# Substitutions in a minibinder against a YkuD domain-containing protein

Target, a YkuD domain-containing protein: MAFLQERKESVLVLERTDRSIRSTGDPIWDLRLEIPGQRPHHYPAVSGRANRQQANRDQMGSRAPLPRGHYTLGAVEPLAAGAYPELGPIWISIEPSFSTGRRVLGIHQDPSAGRNSQSGTLGCIGLIHRKDILELSELIRRTGTRQLVVRD

Starting minibinder: MSAEDYSPDDGRFVVRVRRKGTDDAQYPAPAPDEAAARDFVAILRRNHPNLEGYELSIVDLLQ

Modelled complex:
Amino acid sequence: MAFLQERKESVLVLERTDRSIRSTGDPIWDLRLEIPGQRPHHYPAVSGRANRQQANRDQMGSRAPLPRGHYTLGAVEPLAAGAYPELGPIWISIEPSFSTGRRVLGIHQDPSAGRNSQSGTLGCIGLIHRKDILELSELIRRTGTRQLVVRD
Amino acid sequence: MSAEDYSPDDGRFVVRVRRKGTDDAQYPAPAPDEAAARDFVAILRRNHPNLEGYELSIVDLLQ
Repeated sequence: MAFLQERKESVLVLERTDRSIRSTGDPIWDLRLEIPGQRPHHYPAVSGRANRQQANRDQMGSRAPLPRGHYTLGAVEPLAAGAYPELGPIWISIEPSFSTGRRVLGIHQDPSAGRNSQSGTLGCIGLIHRKDILELSELIRRTGTRQLVVRD
Repeated sequence: MSAEDYSPDDGRFVVRVRRKGTDDAQYPAPAPDEAAARDFVAILRRNHPNLEGYELSIVDLLQ
């Protein structure tokens, strides 16, 4: 069948950088959206607490970054303005495609990143900048992105 | 794990996700009022299908 060309779909990839937020020590992650035929979009992020980076990433309540592996994205959920000061304006659910003890993981803004004692997340992917979660959510909706790979 | 990750200054209420039969829990978000907390529970239930065996509840940090 001649129509069966290899086709790349859009994918999110999370990788650790060698940078940290100076004020809080949070390691900076790169959340990258790869859209076929475009340069990748890059979003600086945090995951877990700065002092929990070496904790068990599969343990419920560990405050470690979410574990390595493949995830599927759920809906992009707008959040009521001002109602969730630690999540910002959008919740994007992610579900592990592998066995882990972690539940209720997502991509959201971390409004506290670099700013106060709530900096970092309890395991979700927290985007440092509000504009980035707004842009990412629109791109996810427009491209139908459903896959995330956490490489580090 | 406990609600100690948040104080009432972060929001009076917090959603708790607990594995039934254990003390294992996560506290995904503070909220300023009970209605916002209930709305977030609804968001979690419709977007996270693997919650069988878990209890979702709302903790008042002032009690």

All structures and binding effects described here are computed predictions, and none is an experimental measurement.

## The binder's helix and flanking loops

Round 1. With E4D/N47Y, predicted binding comes out weaker than for the template, the best design so far and at this point the starting sequence. In the binder's helix, N47 hydrogen-bonds to target E77 and rests against target S93. Tyrosine keeps the bond but trades S93 for target A75, which suggests that the long ring fits this strand surface less well. Binder loop position 4 has no stable contact with either side chain, although its share in the result is not isolated.

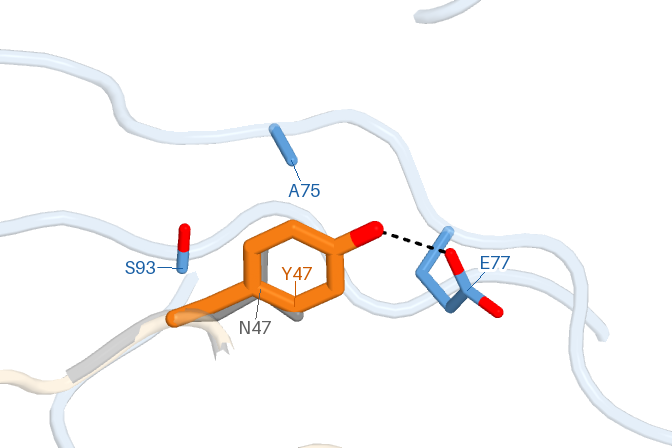
N47Y near target A75, E77 and S93, with the old side chain in gray, the new one in orange and target residues in blue. Dashes in these pictures mark polar contacts in a single prediction; some don't hold up in repeat predictions, and the text doesn't count them.

Round 2. Once F40Y/P49Y is introduced, the design is predicted to become a much weaker binder. Binder helix residue F40 lies against target Y84, L87 and W91. Tyrosine loses W91 and a backbone hydrogen bond to Y84, perhaps because its hydroxyl is hard to accommodate in this hydrophobic patch. In the following loop, binder Y49 leaves target E95 and hydrogen-bonds to target W91 and the L105 backbone. Removing proline may also loosen the loop, so either substitution could be responsible.

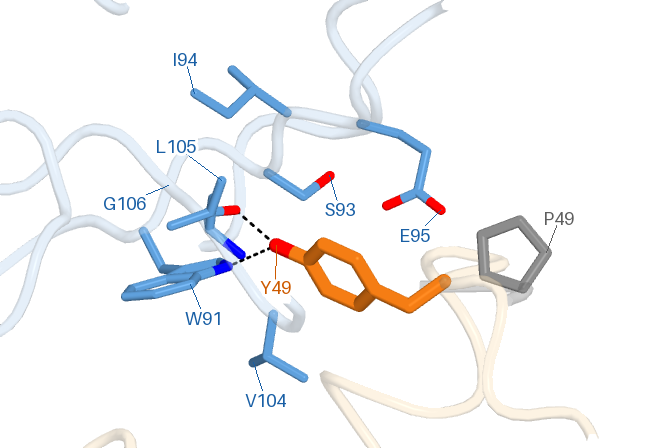
P49Y with target W91, S93, E95, V104 and L105.

Round 3. The predicted consequence of Y6P/V14L is weakened binding. In the binder's N-terminal loop, Y6 leans on target Q118 and L122, whereas proline makes no lasting contact. Neighboring binder D5 also loses its salt bridge to target R63 and its backbone hydrogen bond to Q118, so proline may redirect the loop. Binder strand position 14 stays off the interface, but an effect of the larger leucine on the fold cannot be excluded.

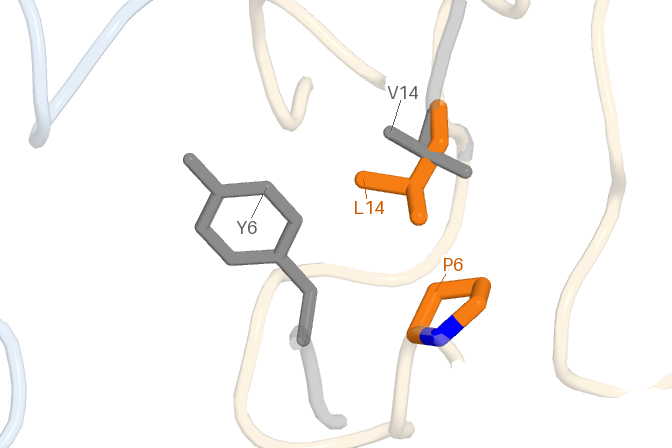
Y6P/V14L, with the old binder superimposed on the new pose.

Round 4. D10A/H48Y is expected to strengthen the complex, and both substitutions enter the template. Alanine removes a negative charge from a binder loop beside target E86, plausibly relieving repulsion. Just past the binder's helix, Y48 keeps the histidine's hydrogen bond to target W91 and its packing against target W91, S93 and V104. It gives up a bond to target E95 and reaches the target backbone at L105. Binder Y49 makes similar contacts in round 2, so occupying this site does not guarantee a gain.

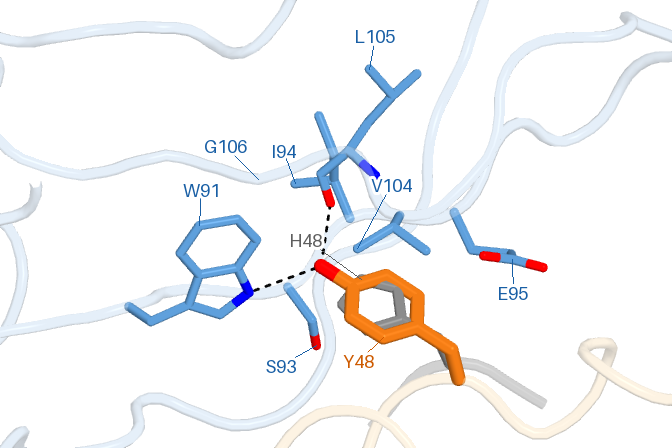
H48Y with target W91, S93, E95, V104 and L105.

## Around target E86, M60 and Y84

Round 5. With A10T/D24E, computed binding is about equal to that of the template, which is retained. Binder A10 sits against target E86, while threonine only grazes E86 and the adjacent P85. Binder D24 rests on target M60, and the longer glutamate keeps the charge but little of the contact. These loop contacts appear to contribute little.

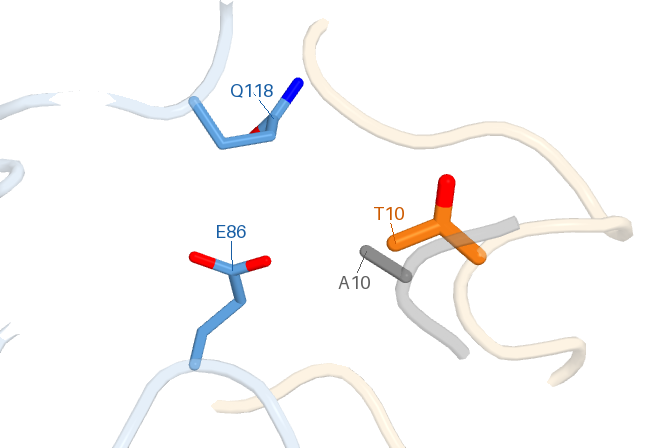
A10T with target E86 and Q118.

Round 6. Once Q26M/Y54Q is introduced, the modelled binder is neither tighter nor weaker, and the template stands. At binder loop position 26, methionine stays on target M60 but lacks the amide that hydrogen-bonds to the backbone of target R103. At binder strand position 54, glutamine still touches R103 but loses the tyrosine's hydrogen bond to it and the contact with M60. New packing of binder V17 against M60 may offset these losses.

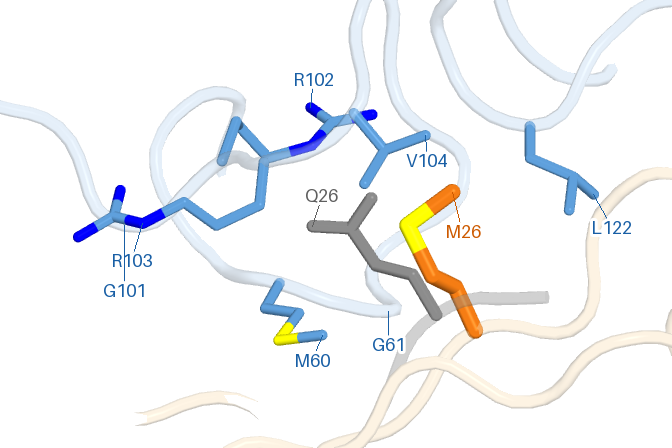
Q26M with target M60, G61, R102, R103 and V104.

Round 7. The computed consequence of R19L/A36S is preserved binding, and neither substitution is kept. Binder strand position 19 only brushes target M60, whether charged or hydrophobic. In the helix, binder A36 touches target Y84 and hydrogen-bonds to it through the main chain. Serine does the same, probably because it is also small and the bond needs no particular side chain.

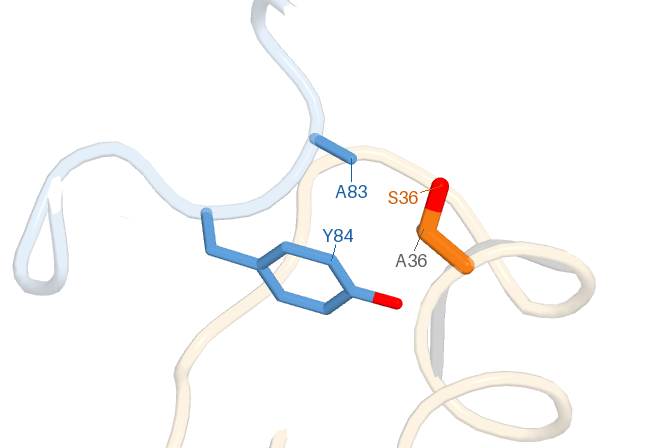
A36S with target A83 and Y84.

## Around target W91, V104 and E77

Round 8. Y27R/Y48E is expected to weaken the complex. Binder loop position 27 has only marginal contact with target L122, before and after. At binder position 48, glutamate forms hydrogen bonds to target S93 and the V104 backbone but abandons target W91 and L105. A likely explanation is that the new bonds do not repay the lost ring packing and the cost of placing a charge in a partly hydrophobic site.

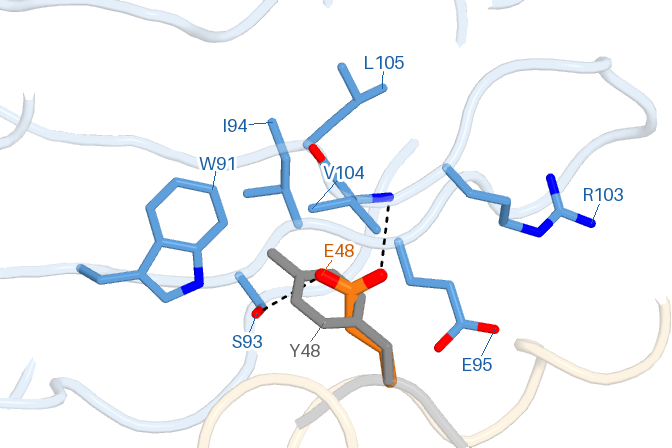
Y48E with target W91, S93, E95, V104 and L105.

Round 9. With A31M/R46M, predicted binding comes out far weaker than for the template. Binder helix residue R46 forms a salt bridge with target E77, and neutral methionine has no persistent contact in its place. Binder strand position 31 touches target Y84 as either residue, but added bulk may disturb the area, where binder F40 loses its backbone bond to Y84. The missing charge pair is the more evident explanation, although the two substitutions are not separated.

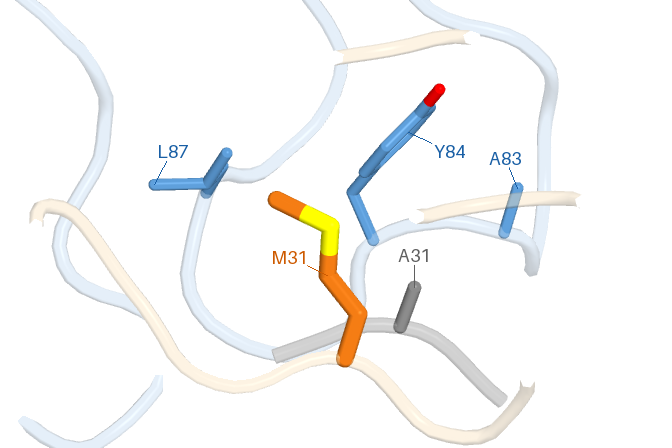
A31M with target A83, Y84 and L87.

Round 10. Once V17Y/Y48I is introduced, the design becomes a weaker binder in the prediction. Tyrosine at binder strand position 17 extends its contacts from target V104 to M60 and R103. Binder I48, however, retains only V104, as its short, branched side chain can neither hydrogen-bond nor apparently span the site. Together with round 8, this suggests that neither polarity nor hydrophobicity alone suffices at position 48.

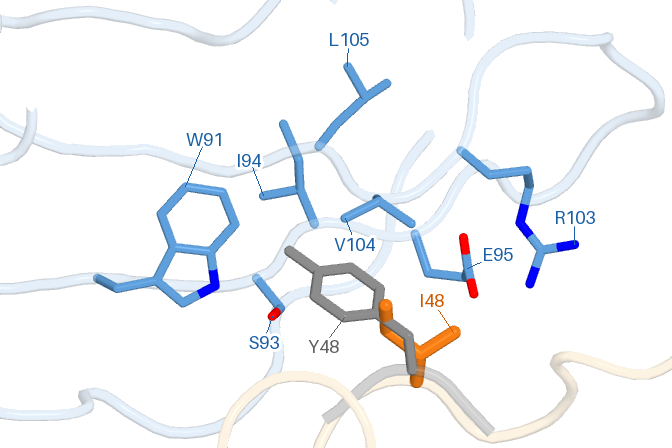
Y48I with target W91, S93, V104 and L105.

Round 11. The predicted consequence of Y6F/Y48H is preserved binding, so the template keeps both tyrosines. Binder H48 gives up target L105 but hydrogen-bonds to target W91 and E95 and still covers S93 and V104. A polar aromatic ring thus seems to be what this site prefers. Binder F6 leaves target E86 and L122 and only skims Q118, which suggests that the contacts of Y6 are not essential.

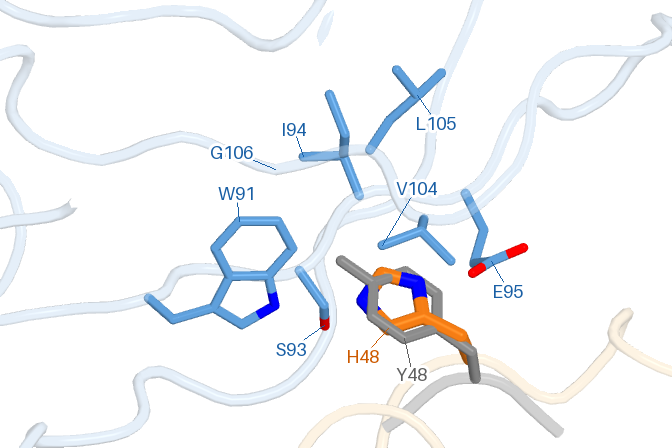
Y48H with target W91, S93, E95, V104 and L105.

## Around target A83, E95 and R102

Round 12. P32I/N50S is expected to strengthen the complex, and the pair is carried forward. Binder loop residue P32 touches only target A83. Isoleucine also covers target G82 and P85 and forms a backbone-to-backbone hydrogen bond with A83, plausibly because it has the amide hydrogen that proline lacks. In another binder loop, N50 is only loosely near target E95 and R103, whereas the shorter serine hydrogen-bonds to E95 through both side chain and backbone. Either substitution may account for the gain.

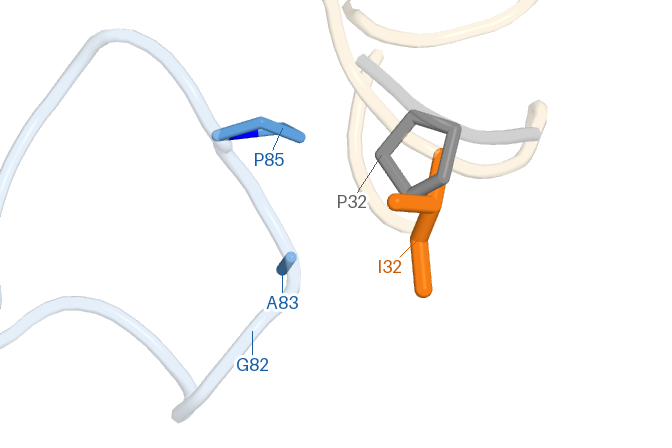
P32I with target G82, A83 and P85.

Round 13. With Q26E/P30A, modelled binding comes out stronger, and this design becomes the template. Binder E26 loses the glutamine's bond to the backbone of target R103 but gains a salt bridge with target R102 and a hydrogen bond to the G61 backbone. Its packing also spreads from target M60 to R103 and V104. An acid appears well suited to this arginine-rich surface. Binder strand residue A30 gives up the proline's contact with target E86 and only fringes A83 to P85, though greater backbone freedom could contribute.

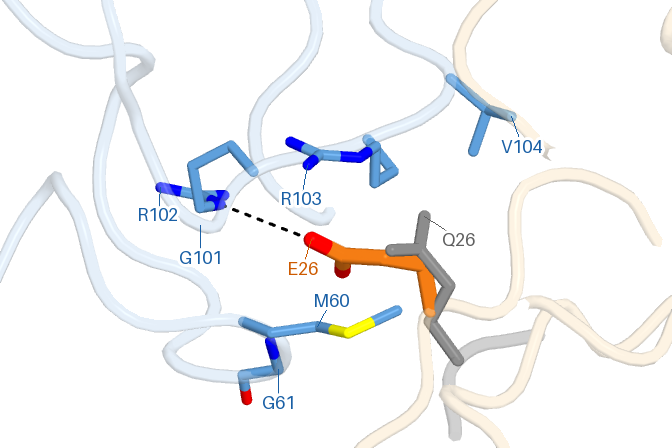
Q26E with target M60, G61, R102, R103 and V104.

## Target R63 and the strand surface

Round 14. Once D5A/I43H is introduced, the binder is predicted to be neither tighter nor weaker, and the template is unchanged. Binder A5 keeps a backbone hydrogen bond to target R49 but loses the salt bridge to target R63 and the contacts with Q118 and L122. In the helix, binder H43 adds a hydrogen bond to target E77 and reaches W91. Either the loss and gain cancel or both are minor.

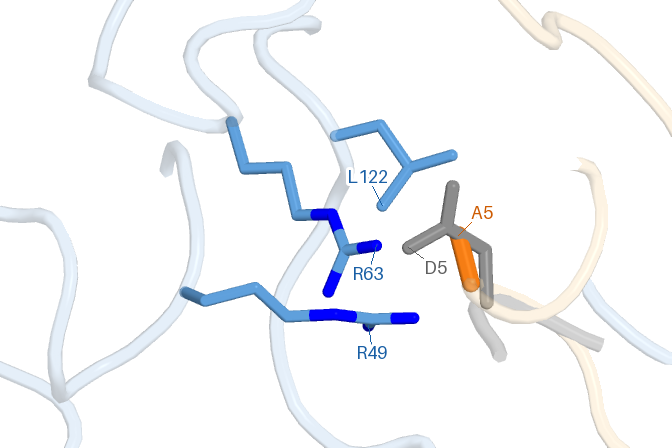
D5A with target R49, R63 and L122.

Round 15. The modelled consequence of I43S/N47H is preserved binding, and the pair is not adopted. Binder S43 replaces packing against target E77 with a hydrogen bond. Binder H47 still bonds to E77 and lies against target A75, but loses the asparagine's bonds to target S93 and the A75 backbone. Its contacts resemble those of Y47 in round 1, so contacts alone do not explain the different outcomes. The smaller ring or the accompanying substitutions may matter.

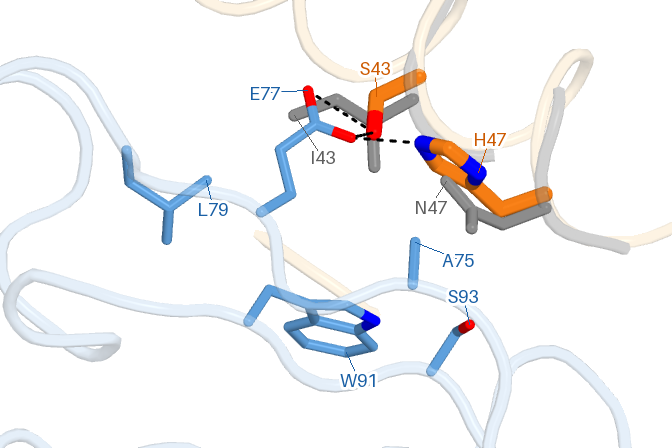
I43S/N47H with target A75, E77, L79, W91 and S93.

Round 16. A10D/Y48H is expected to leave the strength of the complex about unchanged, and A10 and Y48 remain in the template. Binder D10 again places its charge near target E86, while also touching Q118. Binder H48 now hydrogen-bonds to target S93 and E95, and binder L44 takes up contact with target W91. Because this pair reverses round 4 without an evident cost, the earlier gain appears to depend on the surrounding sequence.

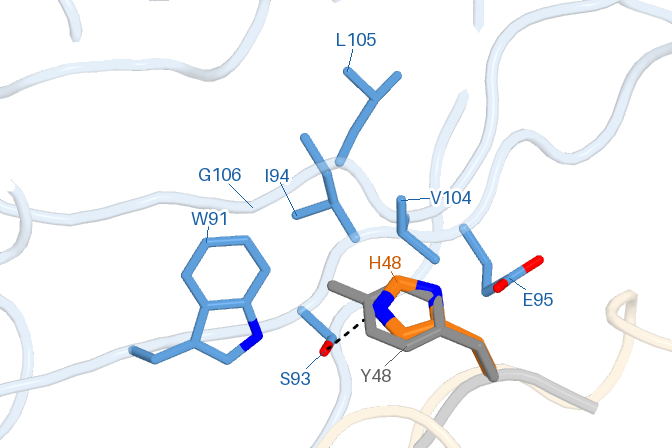
Y48H with target W91, S93, E95, V104 and L105.

Round 17. With A25R/E26D, predicted binding is about equal to that of the template, which is kept. Binder loop position 25 remains at the margin of target M60 and G61. The shorter binder D26 stays on M60, loses the contacts with target G61, R103 and V104, and moves its salt bridge from target R102 to R63. Having an alternative arginine within reach may be why either acid serves.

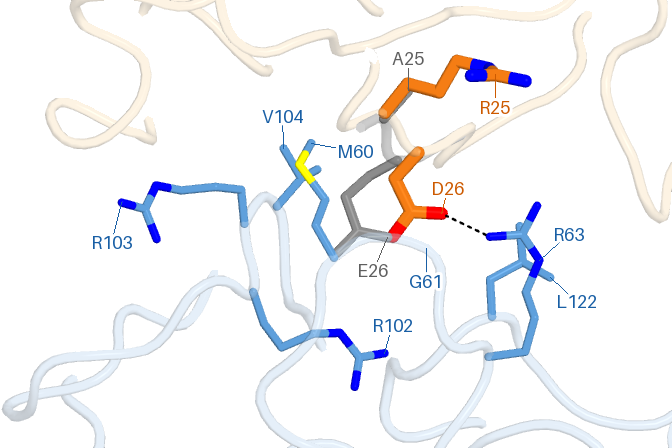
A25R/E26D with target M60, G61, R63, R102 and R103.

## The whole interface

The best design is the template from round 13. It carries D10A/Q26E/P30A/P32I/H48Y/N50S and is predicted to bind far more strongly than the starting design, with a confidently modelled interface.

Final minibinder: MSAEDYSPDAGRFVVRVRRKGTDDAEYPAAAIDEAAARDFVAILRRNYPSLEGYELSIVDLLQ

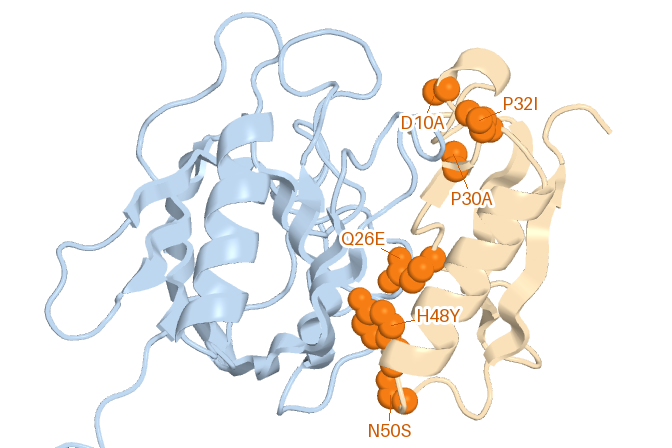
The final complex, with the target in pale blue, the binder in pale orange and side chains that differ from the start as orange spheres.

The predictions favor an aromatic center surrounded by polar and charged contacts. At the center, binder F40 covers target L79, Y84, L87 and W91, and binder position 48 offers a hydrogen-bonding ring, tyrosine or histidine, to the surface around target S93 and V104. Target E77 is met by binder R46 and a compact hydrogen-bonding residue at 47, while binder position 43 tolerates varied side chains.

In the binder's loops, the predictions favor an acid at 26 facing the target's arginines, isoleucine at 32 against the target's A83 loop, and serine at 50 beside target E95. A neutral residue at binder position 10 avoids like charge near target E86, although any benefit seems to depend on context.

Since all substitutions come in pairs, these preferences are inferences. On the same basis, the binder changes to avoid are glutamate or isoleucine at 48, tyrosine at 47 and proline at 6. The largest predicted losses accompany F40Y/P49Y, which alters the aromatic center, and A31M/R46M, which adds bulk beside target Y84 and removes the salt bridge to target E77.